Researcher: The target is a flavin reductase like domain-containing protein from Bacillota, possibly just one domain of it.

Target sequence: MNFEEINLKELDFNPFKKVDDWALLTAGTRDEFNMMTVTGVMCGKFFLKPMIQVYAHPDRYTYEFLKDSDYFTVSFFDIPHHPALQVCGKVHGNECDKVAESGLHPIPFENTVIFEEAKMIFVCKKVYHTDVEKENFDSQELFKEYYKDMSTFHTIFLGQIEKALVRNDN

Starting nanobody: QLQLVESGGGLVQAGGSLRLSCTASGSIDYGGWFRQGPGKEREFVAYIRWSDGSTYYADSVKGRFTISRDNAKNTLYLQMNSLKSEDTAVYYCAAEKETIDGPILVWGKGTRVTVSS

This is the structural model for those sequences.
């Protein structure tokens, strides 16, 4: 396995730049997992611990895995592997084998799955989730922009970062 | 909605050069070029990440083609040098833009490049 664990305090990571590269959100175990491309990743300190926040809509197949799993991973890729994020971003359901279509190689890692091609991976323990609620929007403009025609909303998942893995390509 | 307008296609002699342009109606996060030759499926040519300008090329065009961007104009370019007859295709601009429910992929109409021997 071509990854090494790195101390979060020593990670050269500007979230305002890196999240614009998008990420792969993966939940489940070696026997059954699913992944989806995400554009909304937040990170920082919450509950006095390092956290990743992601969100997923209930109509995405990966959502069921996020609800049922204690862990999820957030993986970042260099541009040669970006076409895999295209595949994993467009497939909504279980109508194709995303692993085969993306060309990514899953690796079981503890109670999660990581991908050999990833540059950097956060292994996160899911610690909290909450549904987006209409009545909680303080900005009606923001609500209208994203949810005016929807009857179901995203769920926010909060994960404590337990490990950061960086690819050591020699 | 995000729209892409391509230009620059045409007829060119083998060994020649051509520059394609693609202007986006708004900001984009990834830009790319794909092509479809006669009787073939659409194939990847080049990709550029808008945030840092990093690029990736198909092996068949590496060293001959250069993808670039102009952030101020929301414009994507493909400089094609040392053209070969097998480069004859309809070239499609592609762009990806984030949305709240993941990225979307938008395609241009395509511009024809014909390389004559």
């Amino acid at each position: 396995m071509n990854f090494e664990e790195i101390n979060l305090k020593e990670l050269d990571f500007n979230p305002f730049k890196k999240v614009d590269d998008w990420a792969l959100l993966t939940a489940g175990t070696r026997d059954e997992f699913n992944m989806m491309t995400v554009t909304g990743v937040m990170c920082g300190k919450f509950f006095l611990k390092p956290m990743i926040q992601v969100y997923a809509h209930p109509d995405r197949y990966t959502y069921e895995f996020l609800k049922d799993s204690d862990y999820f991973t957030v993986s970042f890729f260099d541009i040669p592997h970006h076409p895999a994020l295209q595949v994993c971003g467009k497939v909504h359901g279980n109508e194709c084998d995303k692993v085969a279509e993306s060309g990514l190689h899953p690796i079981p890692f503890e109670n999660t799955v990581i991908f050999e091609e990833a540059k950097m991976i956060f292994v996160c323990k899911k610690v909290y989730h909450t549904d987006v609620e209409k009545e909680n929007f303080d900005s009606q403009e923001l609500f209208k922009e994203y949810y005016k025609d929807m009857s179901t909303f995203h769920t926010i998942f909060l994960g404590q970062i337990e490990k950061a893995l960086v690819r050591n390509d020699n | 909605q995000l729209q892409l307008v391509e230009s620059g296609g045409g007829l060119v002699q083998a060994g020649g050069s051509l520059r394609l342009s693609c202007t986006a109606s708004g900001s984009i996060d990834y830009g790319g070029w794909f092509r479809q030759g006669p009787g073939k499926e659409r194939e990847f040519v080049a990709y550029i990440r808008w945030s840092d300008g990093s690029t990736y090329y198909a092996d068949s065009v590496k060293g001959r083609f250069t993808i670039s961007r102009d952030n101020a104009k929301n414009t994507l370019y493909l400089q094609m040098n040392s053209l070969k007859s097998e480069d004859t295709a309809v070239y499609y601009c592609a762009a990806e833009k984030e949305t709240i429910d993941g990225p979307i992929l938008v395609w241009g109409k395509g511009t024809r490049v014909t390389v004559s021997s």

What is the site like?

Modeller: It spans strands, helices and loops, mixing aromatic and aliphatic side chains with polar and charged ones. All structures and binding effects here are predictions, so experiments might show otherwise. Numbering is sequential along each chain, with no antibody scheme, and the parent is the best design so far.

Researcher: I'm thinking about Y30Q, in the binder's CDR1. Worth it?

Modeller: Probably, yes. A gain in binding is predicted. Tyrosine lies against target D21, W22 and H82 and hydrogen-bonds to the D21 backbone; glutamine bonds to the target's D20 backbone instead. The nanobody shifts, giving up its R49 salt bridge to target D21 but bringing framework F34 onto target P80 and P83, and framework F44 onto target I79. That hydrophobic contact may explain the gain. Y30Q is carried forward.

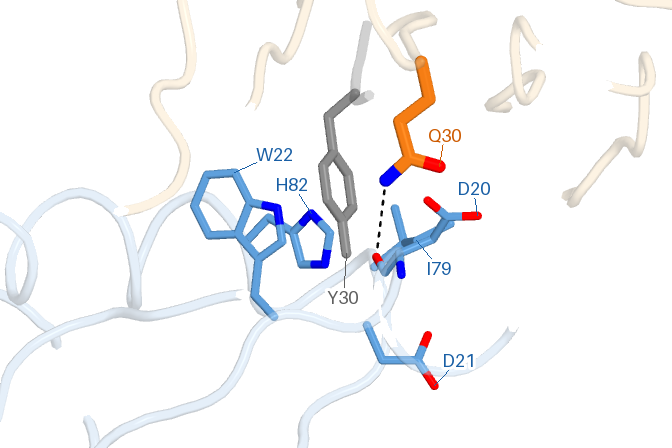
Y30Q near target D20, D21, W22 and H82, with the old side chain gray, the new one orange and target residues blue. Only one of the repeated predictions is pictured each time, with dashes for its possible hydrogen bonds; a bond that most other predictions lack is treated as absent in the text.

Researcher: Is the Q30Y+D101T variant a poorer binder than the parent?

Modeller: Yes, it is predicted to be far poorer. Tyrosine returns to target W22 and H82, the pose moves, and those new framework contacts disappear. In CDR3, D101 only grazes target R60 and H154, and threonine finds no lasting partner. Undoing Y30Q is a plausible cause, though D101T may contribute.

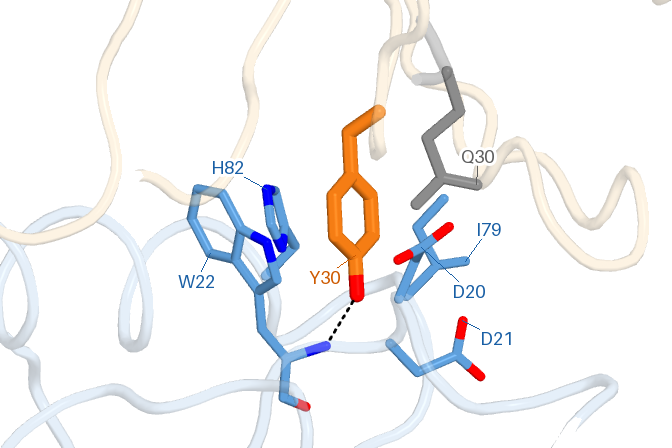
Q30Y beside target D20, W22 and H82.

Researcher: Tell me whether I100L leaves binding better or worse.

Modeller: Neither; predicted binding is about equal. This CDR3 isoleucine rests on target Y146, with a backbone hydrogen bond to H154. Leucine lacks that bond but touches target Y55, Y146, Y147 and H154, apparently an even trade. The parent keeps I100.

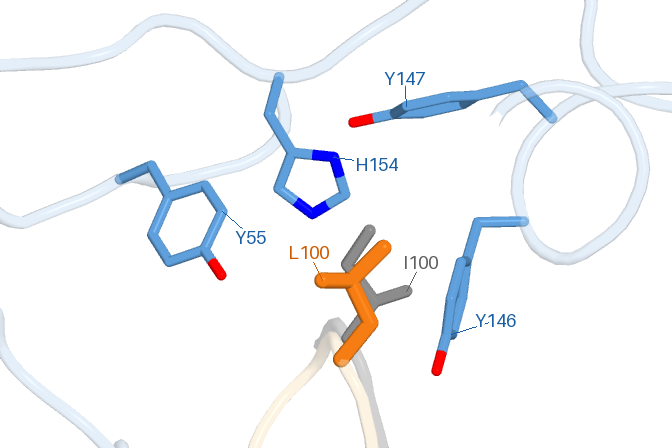
I100L among target Y55, Y146, Y147 and H154.

Researcher: Would dropping Y47T+D101F+G102A from the panel mean missing a better binder?

Modeller: No, drop it; modelled binding declines sharply. Framework position 47 touches target I79 with either residue. Phenylalanine at 101 reaches target M150 and H154, while alanine brushes target T37, T39 and G89 where glycine has no steady contact. However, binder F34 leaves target P80, binder F44 leaves target I79, and binder E96 loses its hydrogen bond to target W22. No single substitution can be blamed.

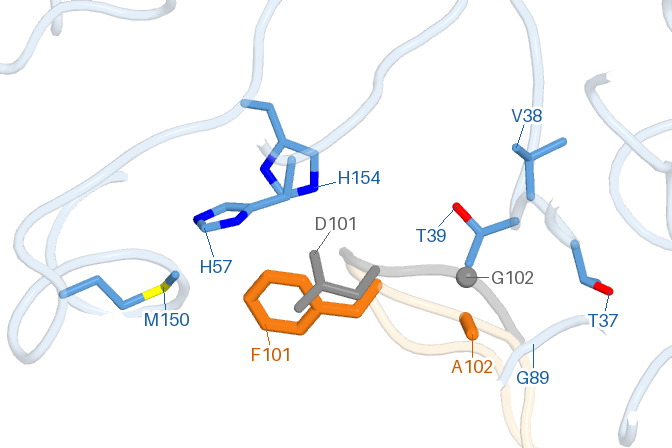
D101F+G102A near target T37, T39, G89, M150 and H154.

Researcher: I was wondering whether I100F+I104W makes this a weaker binder.

Modeller: Not weaker, just equivalent in the prediction. Phenylalanine sits against target Y146, Y147 and H154, much as leucine does. Binder position 104 stays peripheral, skimming target W22 as isoleucine, and W22 and Q86 as tryptophan. The larger rings seem to add little, and the parent stays.

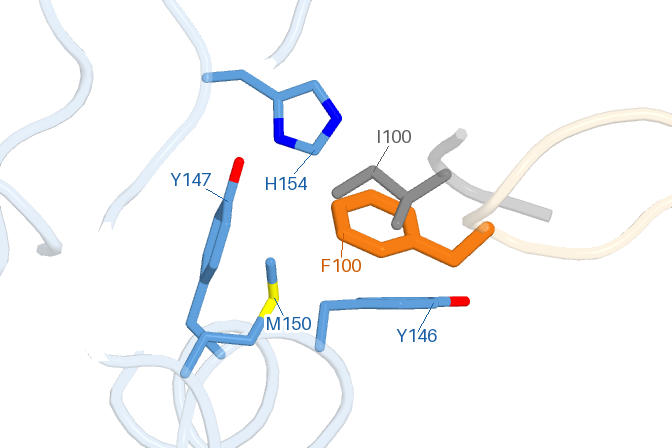
I100F beside target Y146, Y147, M150 and H154.

Researcher: Is R49H+I104L+L105R worth making?

Modeller: Probably not; binding is predicted to fall steeply. In the parent, CDR2's R49 forms a salt bridge with target D20, and CDR3's L105 nestles against target W22, P83 and Q86. The variant has no reliable placement, so its contacts cannot be read. Arginine may suit leucine's niche poorly, but that is only an inference.

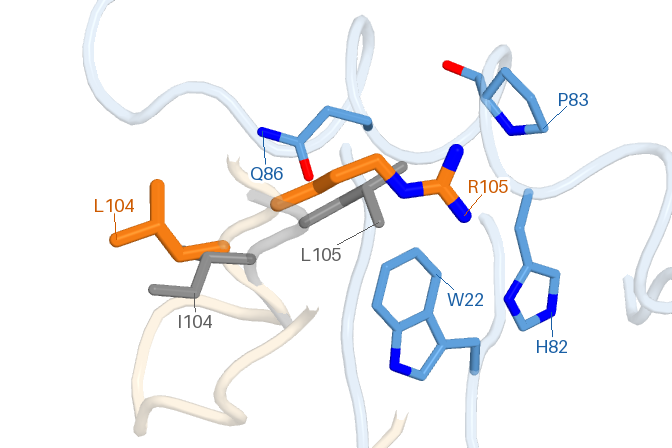
I104L+L105R with target W22, H82, P83 and Q86.

Researcher: Is L105P a poorer binder than the parent?

Modeller: Yes, much poorer, as modelled. Proline touches target Q86 and K90, but gives up leucine's contacts with W22 and P83 and its backbone hydrogen bond to Q86. The pose changes, pulling binder F34 and F44 off target P80. Proline's rigid backbone and missing amide hydrogen could account for this.

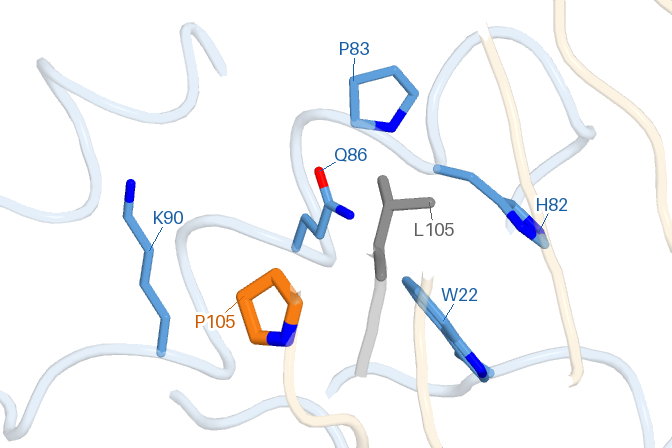
L105P near target W22, P83, Q86 and K90.

Researcher: Does S51D+E98N+L105M leave binding better or worse?

Modeller: Better, by prediction. The binder's E98 sits near the similarly negative target D20; asparagine replaces that repulsion with a hydrogen bond and still touches target T39. Methionine keeps the backbone bond to target Q86 and trades P83 for H82. Less favorably, the previously idle CDR2 position 51 now puts an acid near target D20, and binder E96 loses its bond to target W22. Relief at 98 is a plausible explanation, but is not isolated. All three are carried forward.

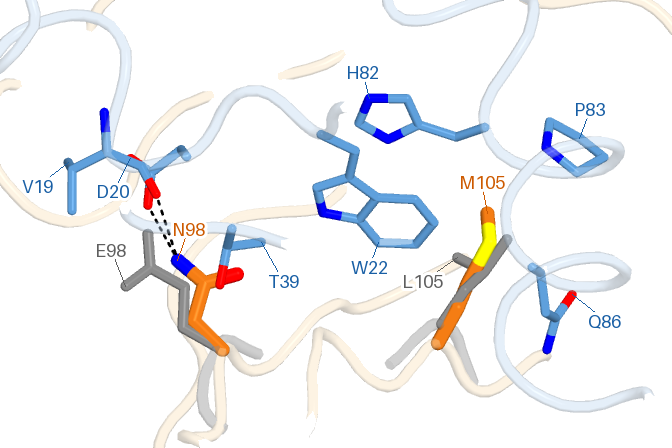
E98N+L105M with target D20, W22, T39, H82 and Q86.

Researcher: If I drop R49D, do I miss a better binder?

Modeller: No, it is expected to bind about the same. Arginine's contact with target K17 and salt bridge to D20 give way to contact with K18. Meanwhile, binder D51 forms a salt bridge with target K18, and binder N98 bonds to target D21. This loop carries both charges, which may let it accommodate either. The parent keeps R49.

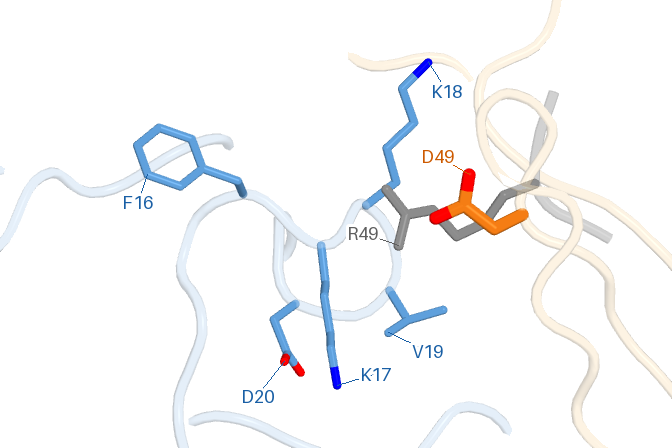
R49D beside target K17, K18, V19 and D20.

Researcher: Might you tell me if R49F+M105S weakens binding?

Modeller: Not weaker; predicted stronger, in fact. Phenylalanine forgoes the salt bridge to lie against target K18, V19 and I79, whose aliphatic portions suit a nonpolar ring. Serine retains contact with target Q86 but loses W22, H82 and the backbone bond. Hydrogen bonds also appear from binder E96 to target Q86 and from binder N98 to target W22. The pair enters the parent, with their separate effects unresolved.

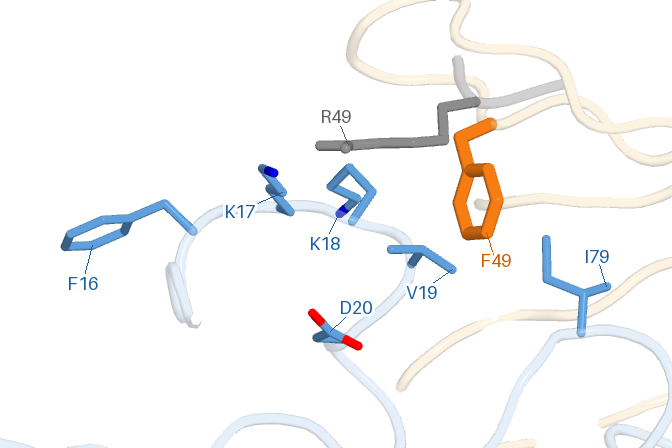
R49F near target K18, V19, D20 and I79.

Researcher: I'm considering Q30G+F49R. Worth it?

Modeller: Probably not; a large loss of binding is predicted. Arginine keeps contact with target V19 but loses I79 and sits by the positively charged K17. Binder Y56 also comes off target V19. Glycine removes glutamine's faint contact with target W22 and may loosen CDR1. Either substitution could be costly.

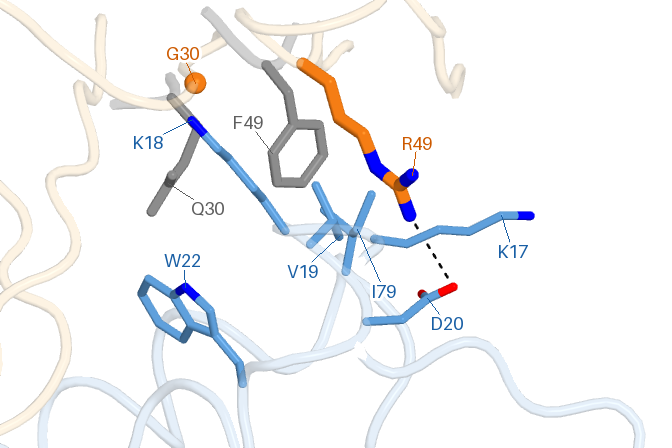
Q30G+F49R with target K17, V19, W22 and I79.

Researcher: Is E96A a poorer binder than the parent?

Modeller: No, it is predicted to be better. Glutamate, early in CDR3, hydrogen-bonds to target H82 and Q86, whereas alanine keeps only the contact with W22. Yet binder Q30 now settles on target W22, and binder Q30 and Y47 both hydrogen-bond to target H82. The smaller side chain seems to make room for its neighbors. E96A is carried forward.

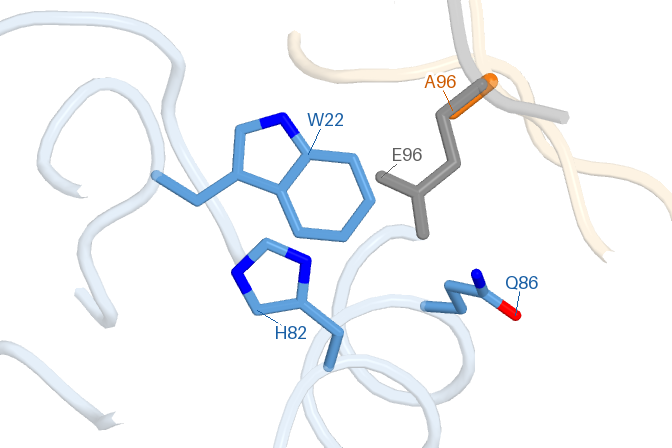
E96A beside target W22, H82 and Q86.

Researcher: Tell me whether N98E+G102D binds better or worse.

Modeller: Far worse, as computed. Both acids gain salt bridges, 98 with target K18 and the formerly marginal 102 with target R60. But glutamate loses asparagine's hydrogen bonds to target D21 and W22 and brings negative charge near D21. Binder Q30 and Y47 also lose their bonds to target H82. The new charge pairs apparently cannot compensate.

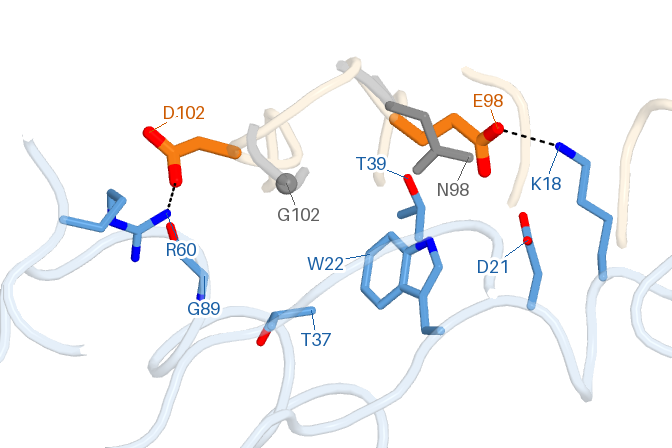
N98E+G102D near target K18, D21, W22 and R60.

Researcher: Would leaving out D51Y+P103N mean missing a better binder?

Modeller: No, leave it out; predicted binding declines greatly. CDR3's proline fits against target W22, T37 and T39, while asparagine holds only W22. Tyrosine at 51 loses aspartate's contact with target K18 and finds no steady replacement. Binder D101 picks up target M36 and the H57 backbone, seemingly too little to offset this.

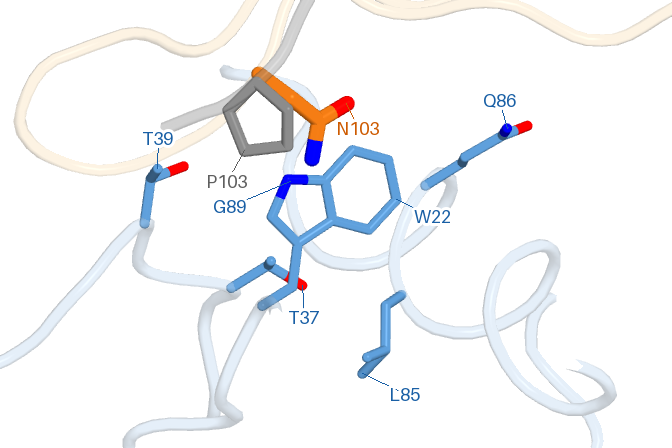
P103N with target W22, T37, T39 and Q86.

Researcher: I was wondering if F49S+N98Q+I100L gives a weaker binder.

Modeller: Yes, a much weaker one is predicted. Serine keeps target K18 but loses V19 and I79, and binder Q30 and Y47 no longer bond to target H82. Glutamine still hydrogen-bonds to target D21 and W22, and leucine keeps isoleucine's aromatic partners. That casts suspicion on F49S without isolating it.

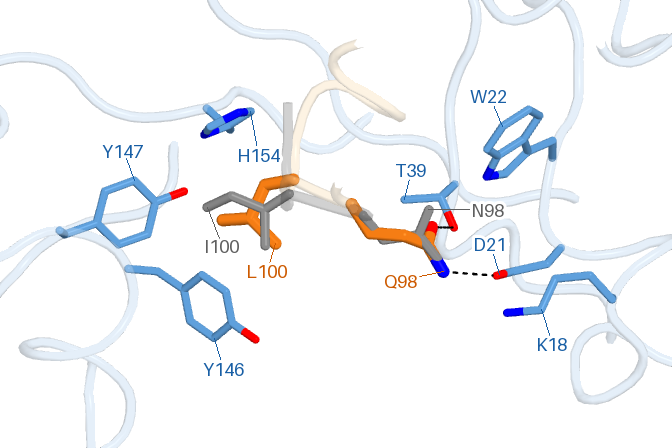
N98Q+I100L near target D21, W22, T39, Y146 and H154.

Researcher: What about N98R? Worth it?

Modeller: Probably not; binding is expected to fall a long way. Arginine forms a salt bridge with target D21 but lies near the positive K18 and loses asparagine's bond to W22. Binder P103 slips off target T39, and binder Q30 loses its bond to target H82. As with glutamate, attracting one neighbor seems to mean repelling another.

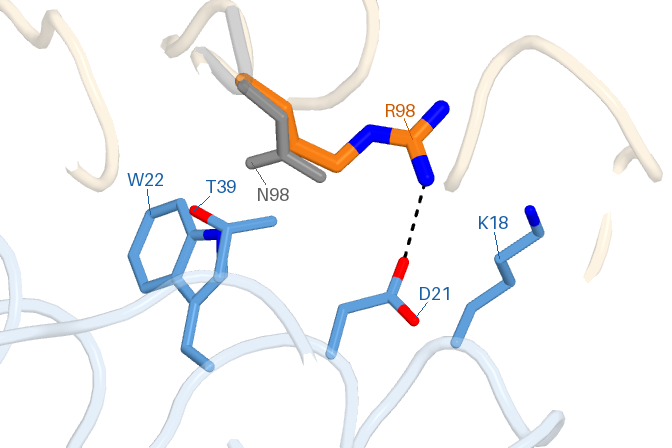
N98R among target K18, D21, W22 and T39.

Researcher: Is P103S poorer than the parent?

Modeller: Yes, a far poorer binder in the prediction. Serine keeps target W22 but loses T37 and T39, and the bonds from binder Q30 and Y47 to target H82 vanish. This lone substitution shows that the proline matters, probably both by covering the strand surface and by shaping CDR3.

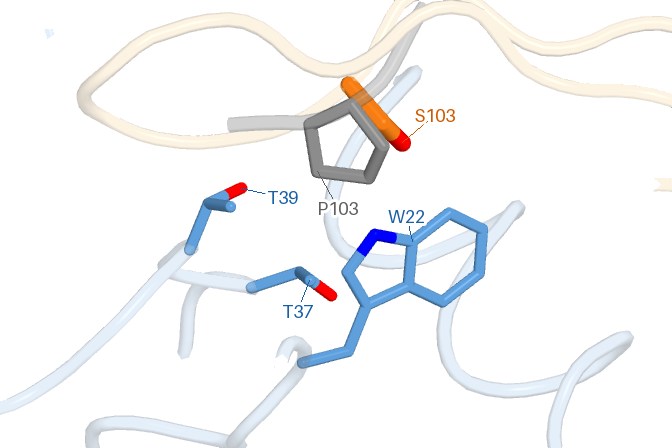
P103S beside target W22, T37 and T39.

Researcher: Does F49D+A96V+S105L leave binding better or worse?

Modeller: Worse, as modelled. Aspartate bonds to the target's K18 backbone but abandons V19 and I79. Valine still touches target W22, and leucine regains W22, P83 and the backbone bond to Q86. Binder D29 and Q30 engage target K18, while the bonds to target H82 are lost. The losses appear to outweigh the gains, and the parent stays.

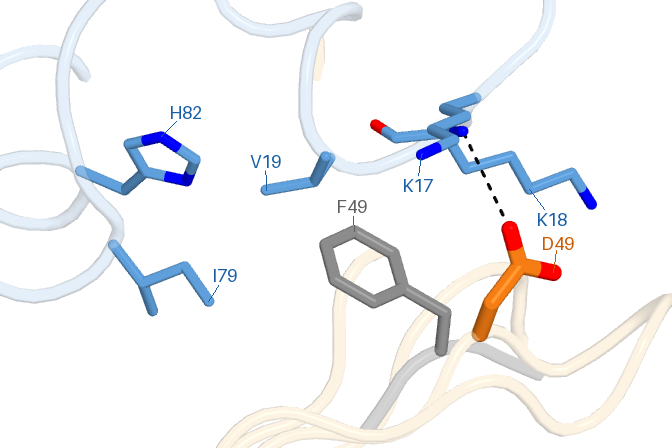
F49D near target K18, V19, I79 and H82.

Researcher: Which design comes out best overall?

Modeller: The one carrying Y30Q+R49F+S51D+E96A+E98N+L105S. It is predicted to bind far better than the starting nanobody, with a confidently modelled interface.

Final sequence: QLQLVESGGGLVQAGGSLRLSCTASGSIDQGGWFRQGPGKEREFVAYIFWDDGSTYYADSVKGRFTISRDNAKNTLYLQMNSLKSEDTAVYYCAAAKNTIDGPISVWGKGTRVTVSS

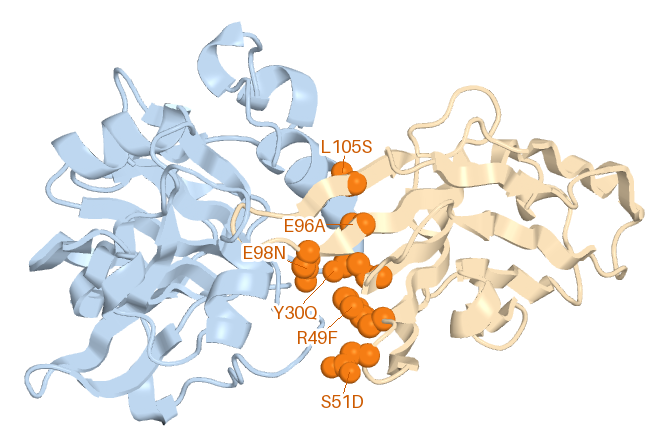
The final complex, with the target pale blue, the binder pale orange and side chains that differ from the start as orange spheres.

Researcher: So what does this target want from a binder?

Modeller: The predictions favor aromatic cover for target V19, I79, P80 and P83, supplied by binder F34, F44, Y47, F49 and Y56. Around target W22, they favor glutamine at binder position 30, a small alanine at 96, a neutral hydrogen-bonding asparagine at 98 and proline at 103. Hydrogen bonds from binder Q30 and Y47 to target H82 accompany the best design and often disappear in its poorer variants.

Binder position 100 meets the aromatic patch at target Y146, Y147 and H154, and appears to accept isoleucine, leucine or phenylalanine. Binder D101 pairs with target R60, while binder S105 and W107 meet target Q86.

The predictions argue against either charge at binder position 98, tyrosine at 30, glutamate at 96, proline at 105 and small polar replacements for P103. They also suggest caution about trading nonpolar contact or existing hydrogen bonds for a new salt bridge, especially beside the target's mixed-charge loop from K17 to D21.